The target is ribonuclease VapC from Actinomycetes.

Target sequence: MTLVDVGVWLAAVWGKHQHHEVAATWIDEHPGNLLFCRVTQTGLLRLLSNPSVMGSDVVTRSGAWRVFDQLLEDERISWVDEPMELEGVFRAVSAREDNSHKLWTDDYLAAFAQTASVELATLDRKLAARYPSVQVVTLGTGAH

Starting binder sequence: ESPRVRAAKQALEIASSIPRRYVARLERMGPRARERLVRARANLARVLEEGRAEIRRIEEEEQ

Predicted structure:
């Protein structure tokens, strides 16, 4: 079972994304279950409806829901609720003595994956080292 | 071509690419995926029909 980061979902569904082929192929060939949580669901909906992200490919909010619904037609893909114990783990990974405001979502997803005992898939090469207690799958690490 | 028509066409491209890849994956699985493949092909056909109808509706509104 693998919780999939928003960046992977966006890359997989959007043909013009820089990493589309890597993400789409990884999703298509993955042998196990692929998970959304509320944060990755809302993250994908937001990015698809953001013209600064999508440019001329931007969709309406209704269109973003249709994209999400089509992903869930695949029996491997499902949405899962937040585990009961998440807050304690989330506080433990995020209550740091810095002002790294861009880490909140990463910390949340890492805590979710740790608490649910699932893998976390990402395009971000820095996550595995940042969260040693989480089994991070990093896409696109295979150069030649 | 108007911005609304262009946006509707791009939305259809994004939304139809997912079931196209799912159908392709099920086709590679062979007979064990037969029932899922029938449903997936029907879903793809529905997505295409609904998206094309939406594009026509927008084009008619803008005439």

Every structure and outcome here is a computed prediction, and none comes from a binding experiment.

The first design makes three substitutions in the starting binder, our initial template: R21→Y and Y22→A on helix 1, and N43→Y on helix 2. It is a far poorer predicted binder. In the template, R21 forms a salt bridge with target D28, while Y22 and N43 hydrogen-bond to target E75 and Q70, respectively. The variant cannot be placed reliably on the target, and no single substitution can take the blame.

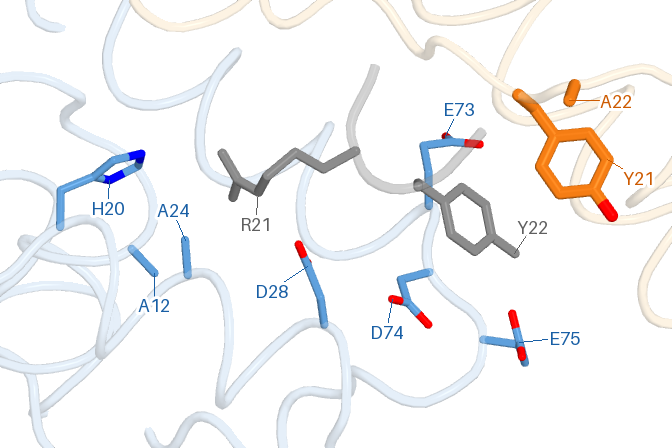
R21→Y and Y22→A overlaid on the template pose near target D28 and E75, with old side chains gray, new ones orange and target residues blue. The close-ups each come from a single predicted structure, whose polar contacts are dashed; the discussion ignores those that don't recur across predictions.

R21→W alone also gives a much poorer predicted binder. Besides pairing with target D28, the arginine rests against A24 and hydrogen-bonds to the A12 backbone. Tryptophan is bulky and uncharged, and leaves the binding mode uncertain, which suggests that this site depends on arginine's charge and reach.

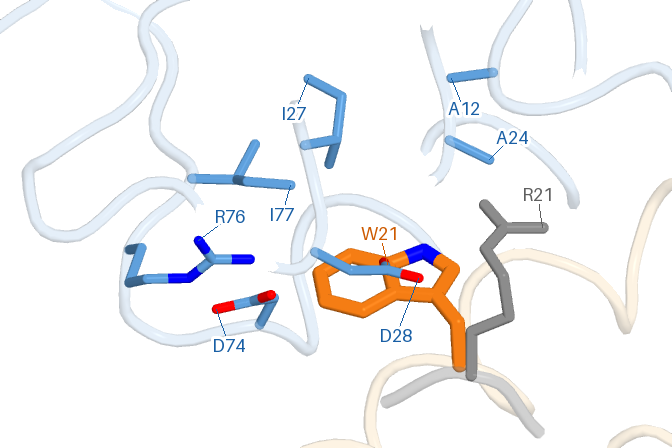
R21→W overlaid on the template pose, with target A12, A24 and D28.

Combining A15→I, R21→M and Y22→T on helix 1 makes the predicted binder far poorer. Binder A15 originally just grazes target V67 and Q70, but without a dependable pose we cannot tell whether isoleucine fits there. Methionine is flexible like arginine yet cannot form the salt bridge, a plausible cause that this design does not isolate.

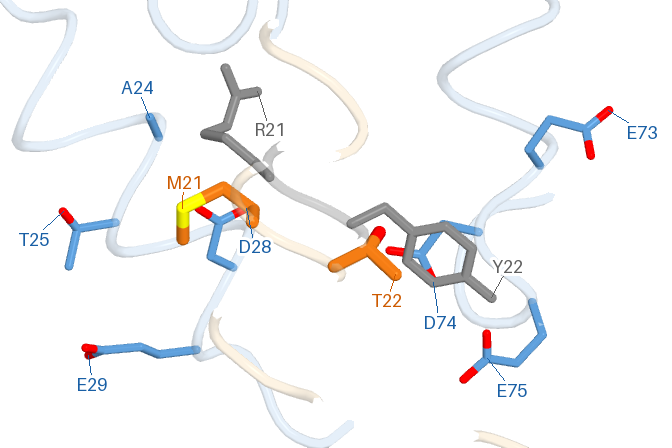
R21→M and Y22→T overlaid on the template pose, with target A24, D28, D74 and E75.

With Y22→K, the design is a poorer predicted binder. Tyrosine lies against target D74 and hydrogen-bonds to E75, whereas lysine finds no lasting partner. Packing also shifts toward the start of helix 1, with gains at binder A11, I14 and A15 and losses at I18, P19 and R25. Positive charge alone is apparently not enough to engage this acidic patch.

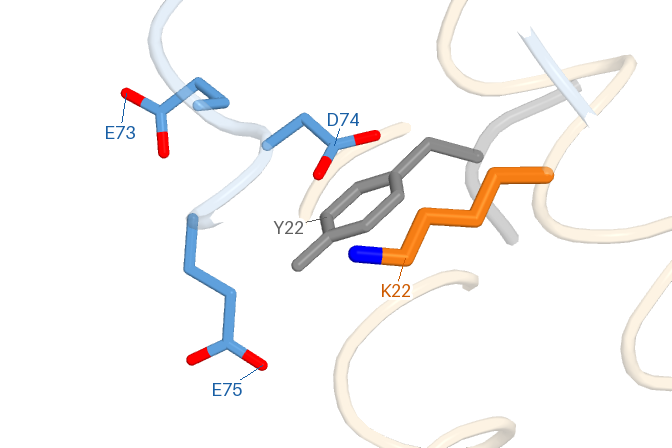
Y22→K beside target E73, D74 and E75.

Y22→R leaves predicted binding about unchanged. Arginine gives up the hydrogen bond to target E75, but stays against D74 and reaches E73, bonding to its backbone. Its flat guanidinium group may replace the ring's packing in a way lysine cannot. The starting binder remains the template.

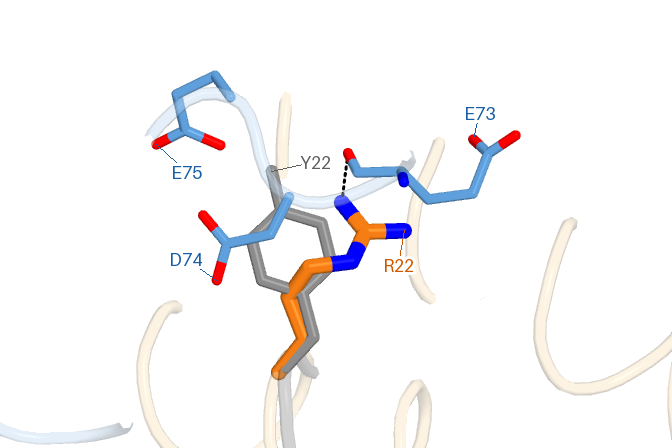
Y22→R beside target E73, D74 and E75.

The design carrying S17→R on helix 1 is neither a better nor a poorer predicted binder. Serine only brushes target V13, and arginine instead settles against G15. That added contact brings no evident benefit, and the substitution is not kept.

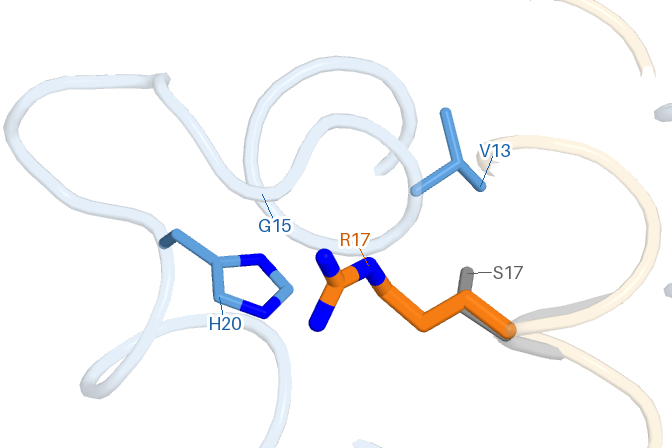
S17→R with target V13, G15 and H20.

R25→I, further along helix 1, yields a far poorer predicted binder. Binder R25 lies against target D28 and R76. Removing a positive charge next to R76 might seem helpful, yet the variant has no well-defined placement. A branched hydrocarbon probably suits these charged surroundings badly.

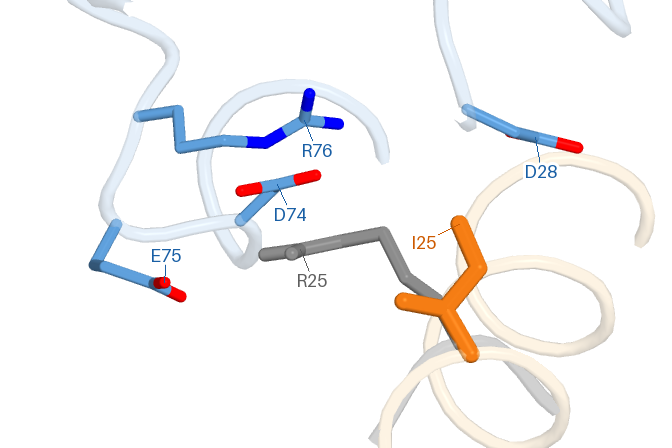
R25→I overlaid on the template pose, with target D28, D74 and R76.

Next comes R21→L, a much poorer predicted binder. Leucine makes only glancing contact with target A12, losing arginine's hydrogen bond, packing and salt bridge. The binder's R28 now pairs with target D28, but does not rescue the design. Together with the tryptophan result, this suggests that hydrophobic bulk cannot replace R21.

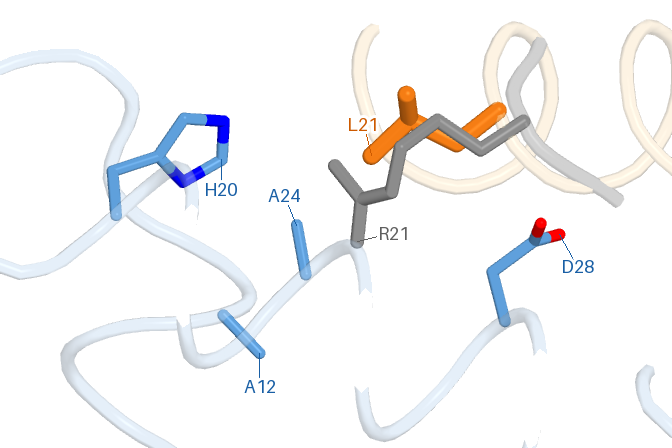
R21→L with target A12, A24 and D28.

Together, Q10→E, P19→M and R25→Q on helix 1 make little difference to predicted binding. Position 10, formerly at the fringe of the interface, now meets target D57 and V59, though it puts a negative charge beside D57. M19 keeps proline's contact with target Q70 and adds E73. Q25 trades arginine's contacts for a hydrogen bond to the target D28 backbone, hinting that a polar residue can serve here. Gains and losses may cancel, and the template stays.

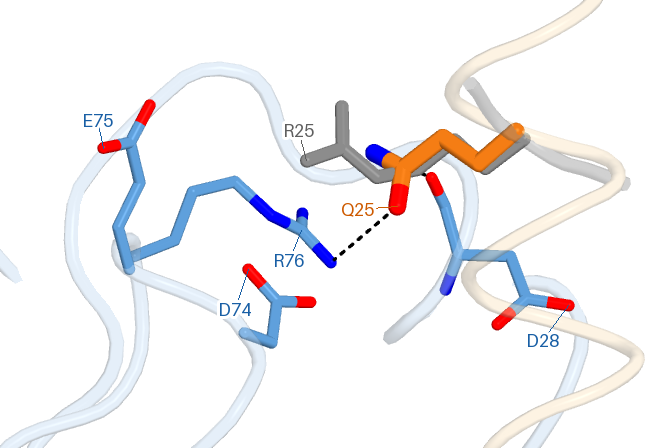
R25→Q with target D28, D74 and R76.

Q10→M and Y22→R on helix 1, with E54→L on helix 2, produce a far better predicted binder. Where glutamine skimmed target S56 and D57, methionine lies against D57 and V59, without the repulsion glutamate would bring. R22 retains contact with target D74, and L54 lightly meets R66, where E54 had no stable partner. Binder I14 and A15 also gain packing against target V13 and V67.

Since Y22→R alone was neutral and L54 is peripheral, M10 is the likeliest contributor, although no design tests it alone. All three substitutions enter the new template.

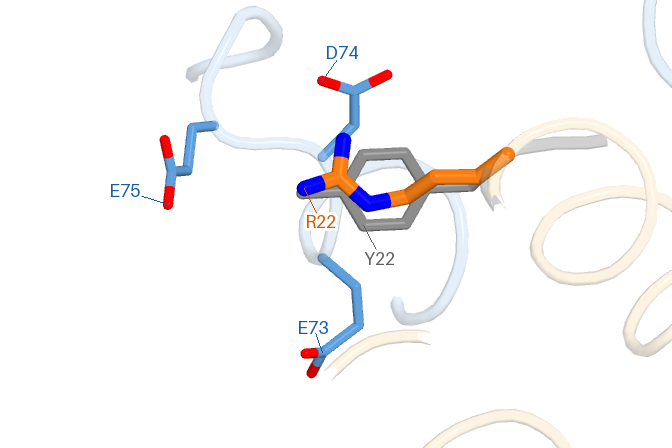
Y22→R with target E73, D74 and E75.

On this template, S17→R gives a far poorer predicted binder. Serine's faint contact with target V13 becomes fuller arginine packing against V13 and H20. Helix 1 picks up other contacts, including target I27 and L48, but binder I18 loses V67 and Q70, and P19 loses Q70. The long side chain may pull the helix out of its seat. A substitution that is neutral in one background can be costly in another.

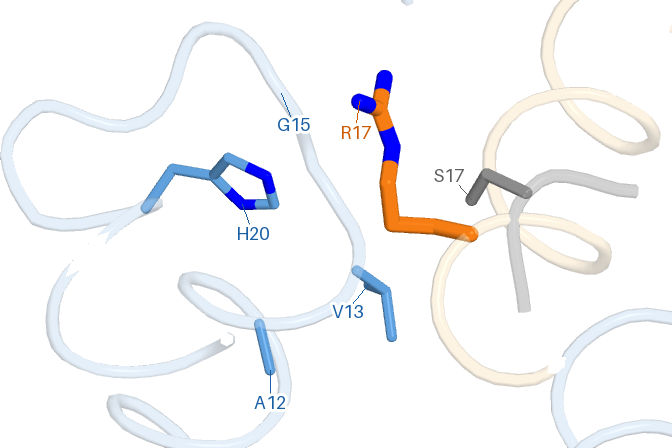
S17→R with target A12, V13, G15 and H20.

Predicted binding holds steady with E49→R on helix 2. Neither side chain makes a lasting contact with the target, which probably explains why reversing the charge matters so little. The template keeps E49.

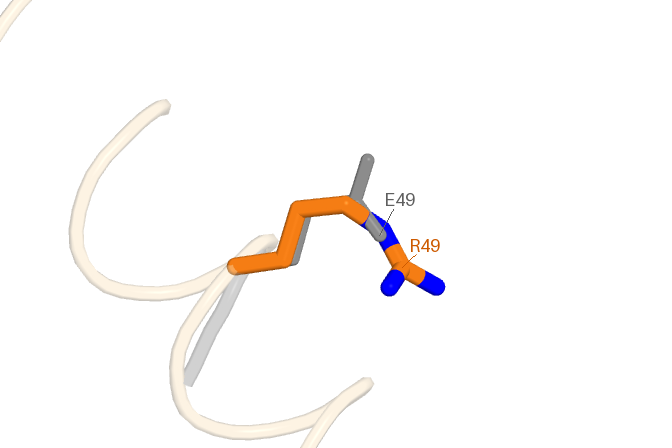
E49→R, with no target residue near enough to be drawn.

R39→H, also on helix 2, gives a comparable predicted binder. Arginine is only marginally in touch with target E75, while histidine hydrogen-bonds to E73, and binder R22 gains a salt bridge to E75. The contacts do not explain why these additions bring no gain, and the substitution is set aside.

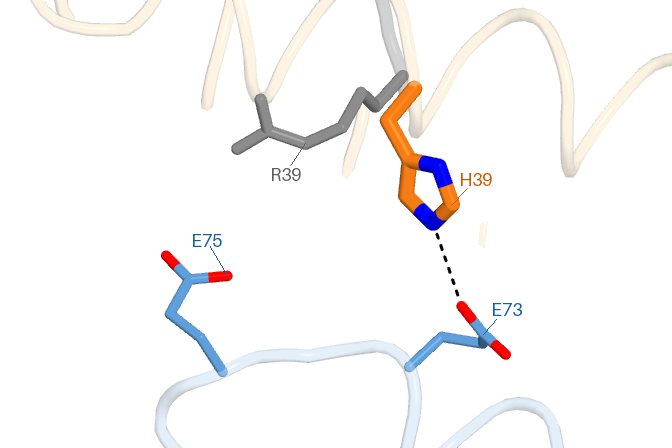
R39→H with target E73 and E75.

The helix 1 substitutions M10→E, A11→L and A15→L make a much poorer predicted binder. In the template, A11 sits against target V59 and G63, and A15 against V67. The variant has no trustworthy pose, but leucines could plausibly crowd this close approach. Glutamate also replaces methionine with a like charge near target D57. Because E10 was tolerated in an earlier combination, the leucines are suspects, though the three effects cannot be separated.

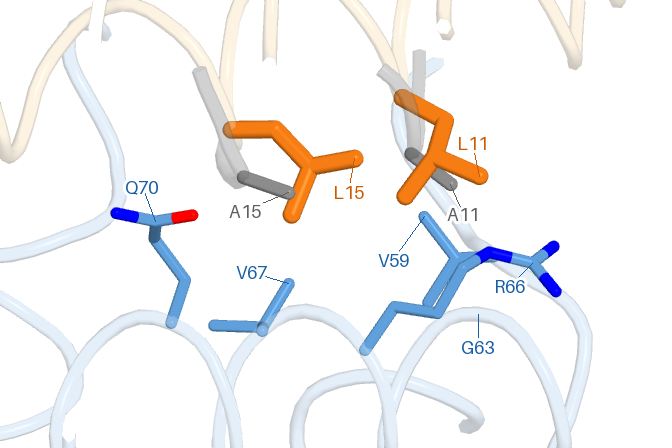
A11→L and A15→L overlaid on the template pose, with target V59, G63, V67 and Q70.

With P19→Q on helix 1, the design is a better predicted binder. Proline simply rests against target Q70, whereas glutamine hydrogen-bonds to both its side chain and its backbone. Binder R22 gains a bond to the target E73 backbone, A7 meets V59 and A15 meets Q70, although A15 and I18 lose V67. The new hydrogen bonds probably drive the gain, and removing a proline may also steady the helix. This design becomes the template.

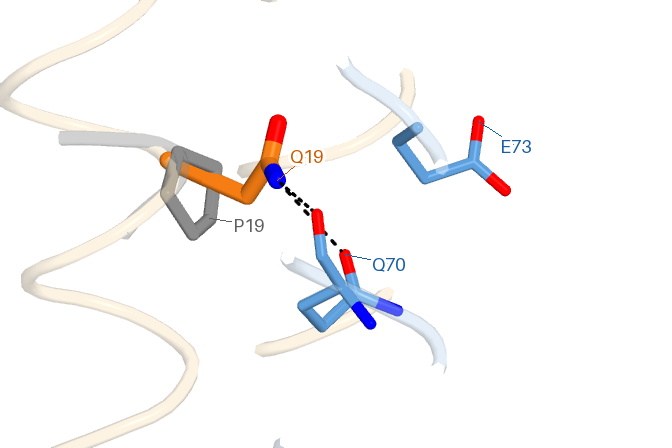
P19→Q with target Q70 and E73.

R36→K on helix 2 is an even trade in predicted binding. Both residues lie against target E75 and form a salt bridge with it, so either positive side chain seems adequate here, in contrast to position 22. The template retains R36.

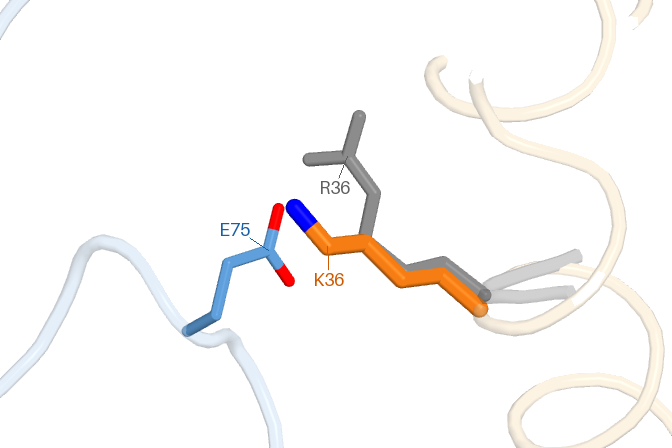
R36→K with target E75.

The best design overall carries Q10→M, P19→Q, Y22→R and E54→L. It is a far better predicted binder than the start, with a confidently modelled interface.

Final binder sequence: ESPRVRAAKMALEIASSIQRRRVARLERMGPRARERLVRARANLARVLEEGRALIRRIEEEEQ

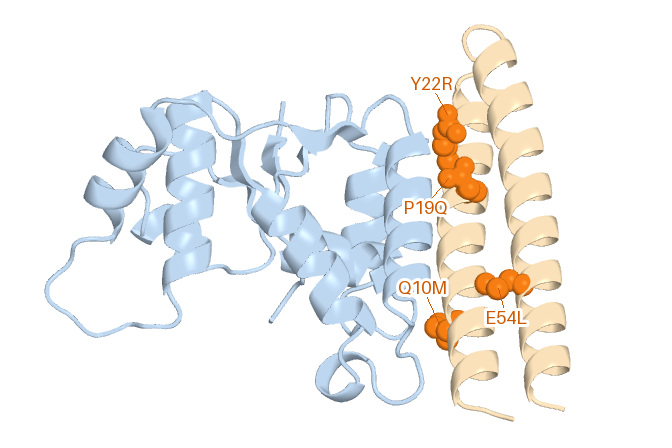
The whole final complex, with the target pale blue, the binder pale orange and side chains that differ from the start as orange spheres.

Against this target, the predictions favor a helix 1 that begins its contact with nonpolar packing and continues with polar bonds. Binder M10 covers target D57 and V59, while I14 and I18 between them cover V13, V67 and L71. Small residues at 7, 11 and 15 appear to let the helix sit close. Further along, the favored residues are glutamine at 19 to hydrogen-bond with target Q70, arginine at 21 to pair with D28, arginine or tyrosine at 22 against D74, and a long polar residue at 25, where arginine ends up salt-bridged to D74. Helix 2 supports this with N43 and V47 at target Q70 and a positive residue at 36 facing E75.

The predictions disfavor hydrophobic replacements at binder positions 21 and 25, lysine at 22, arginine at 17 in the improved background and, less certainly, bulky residues at 11 and 15.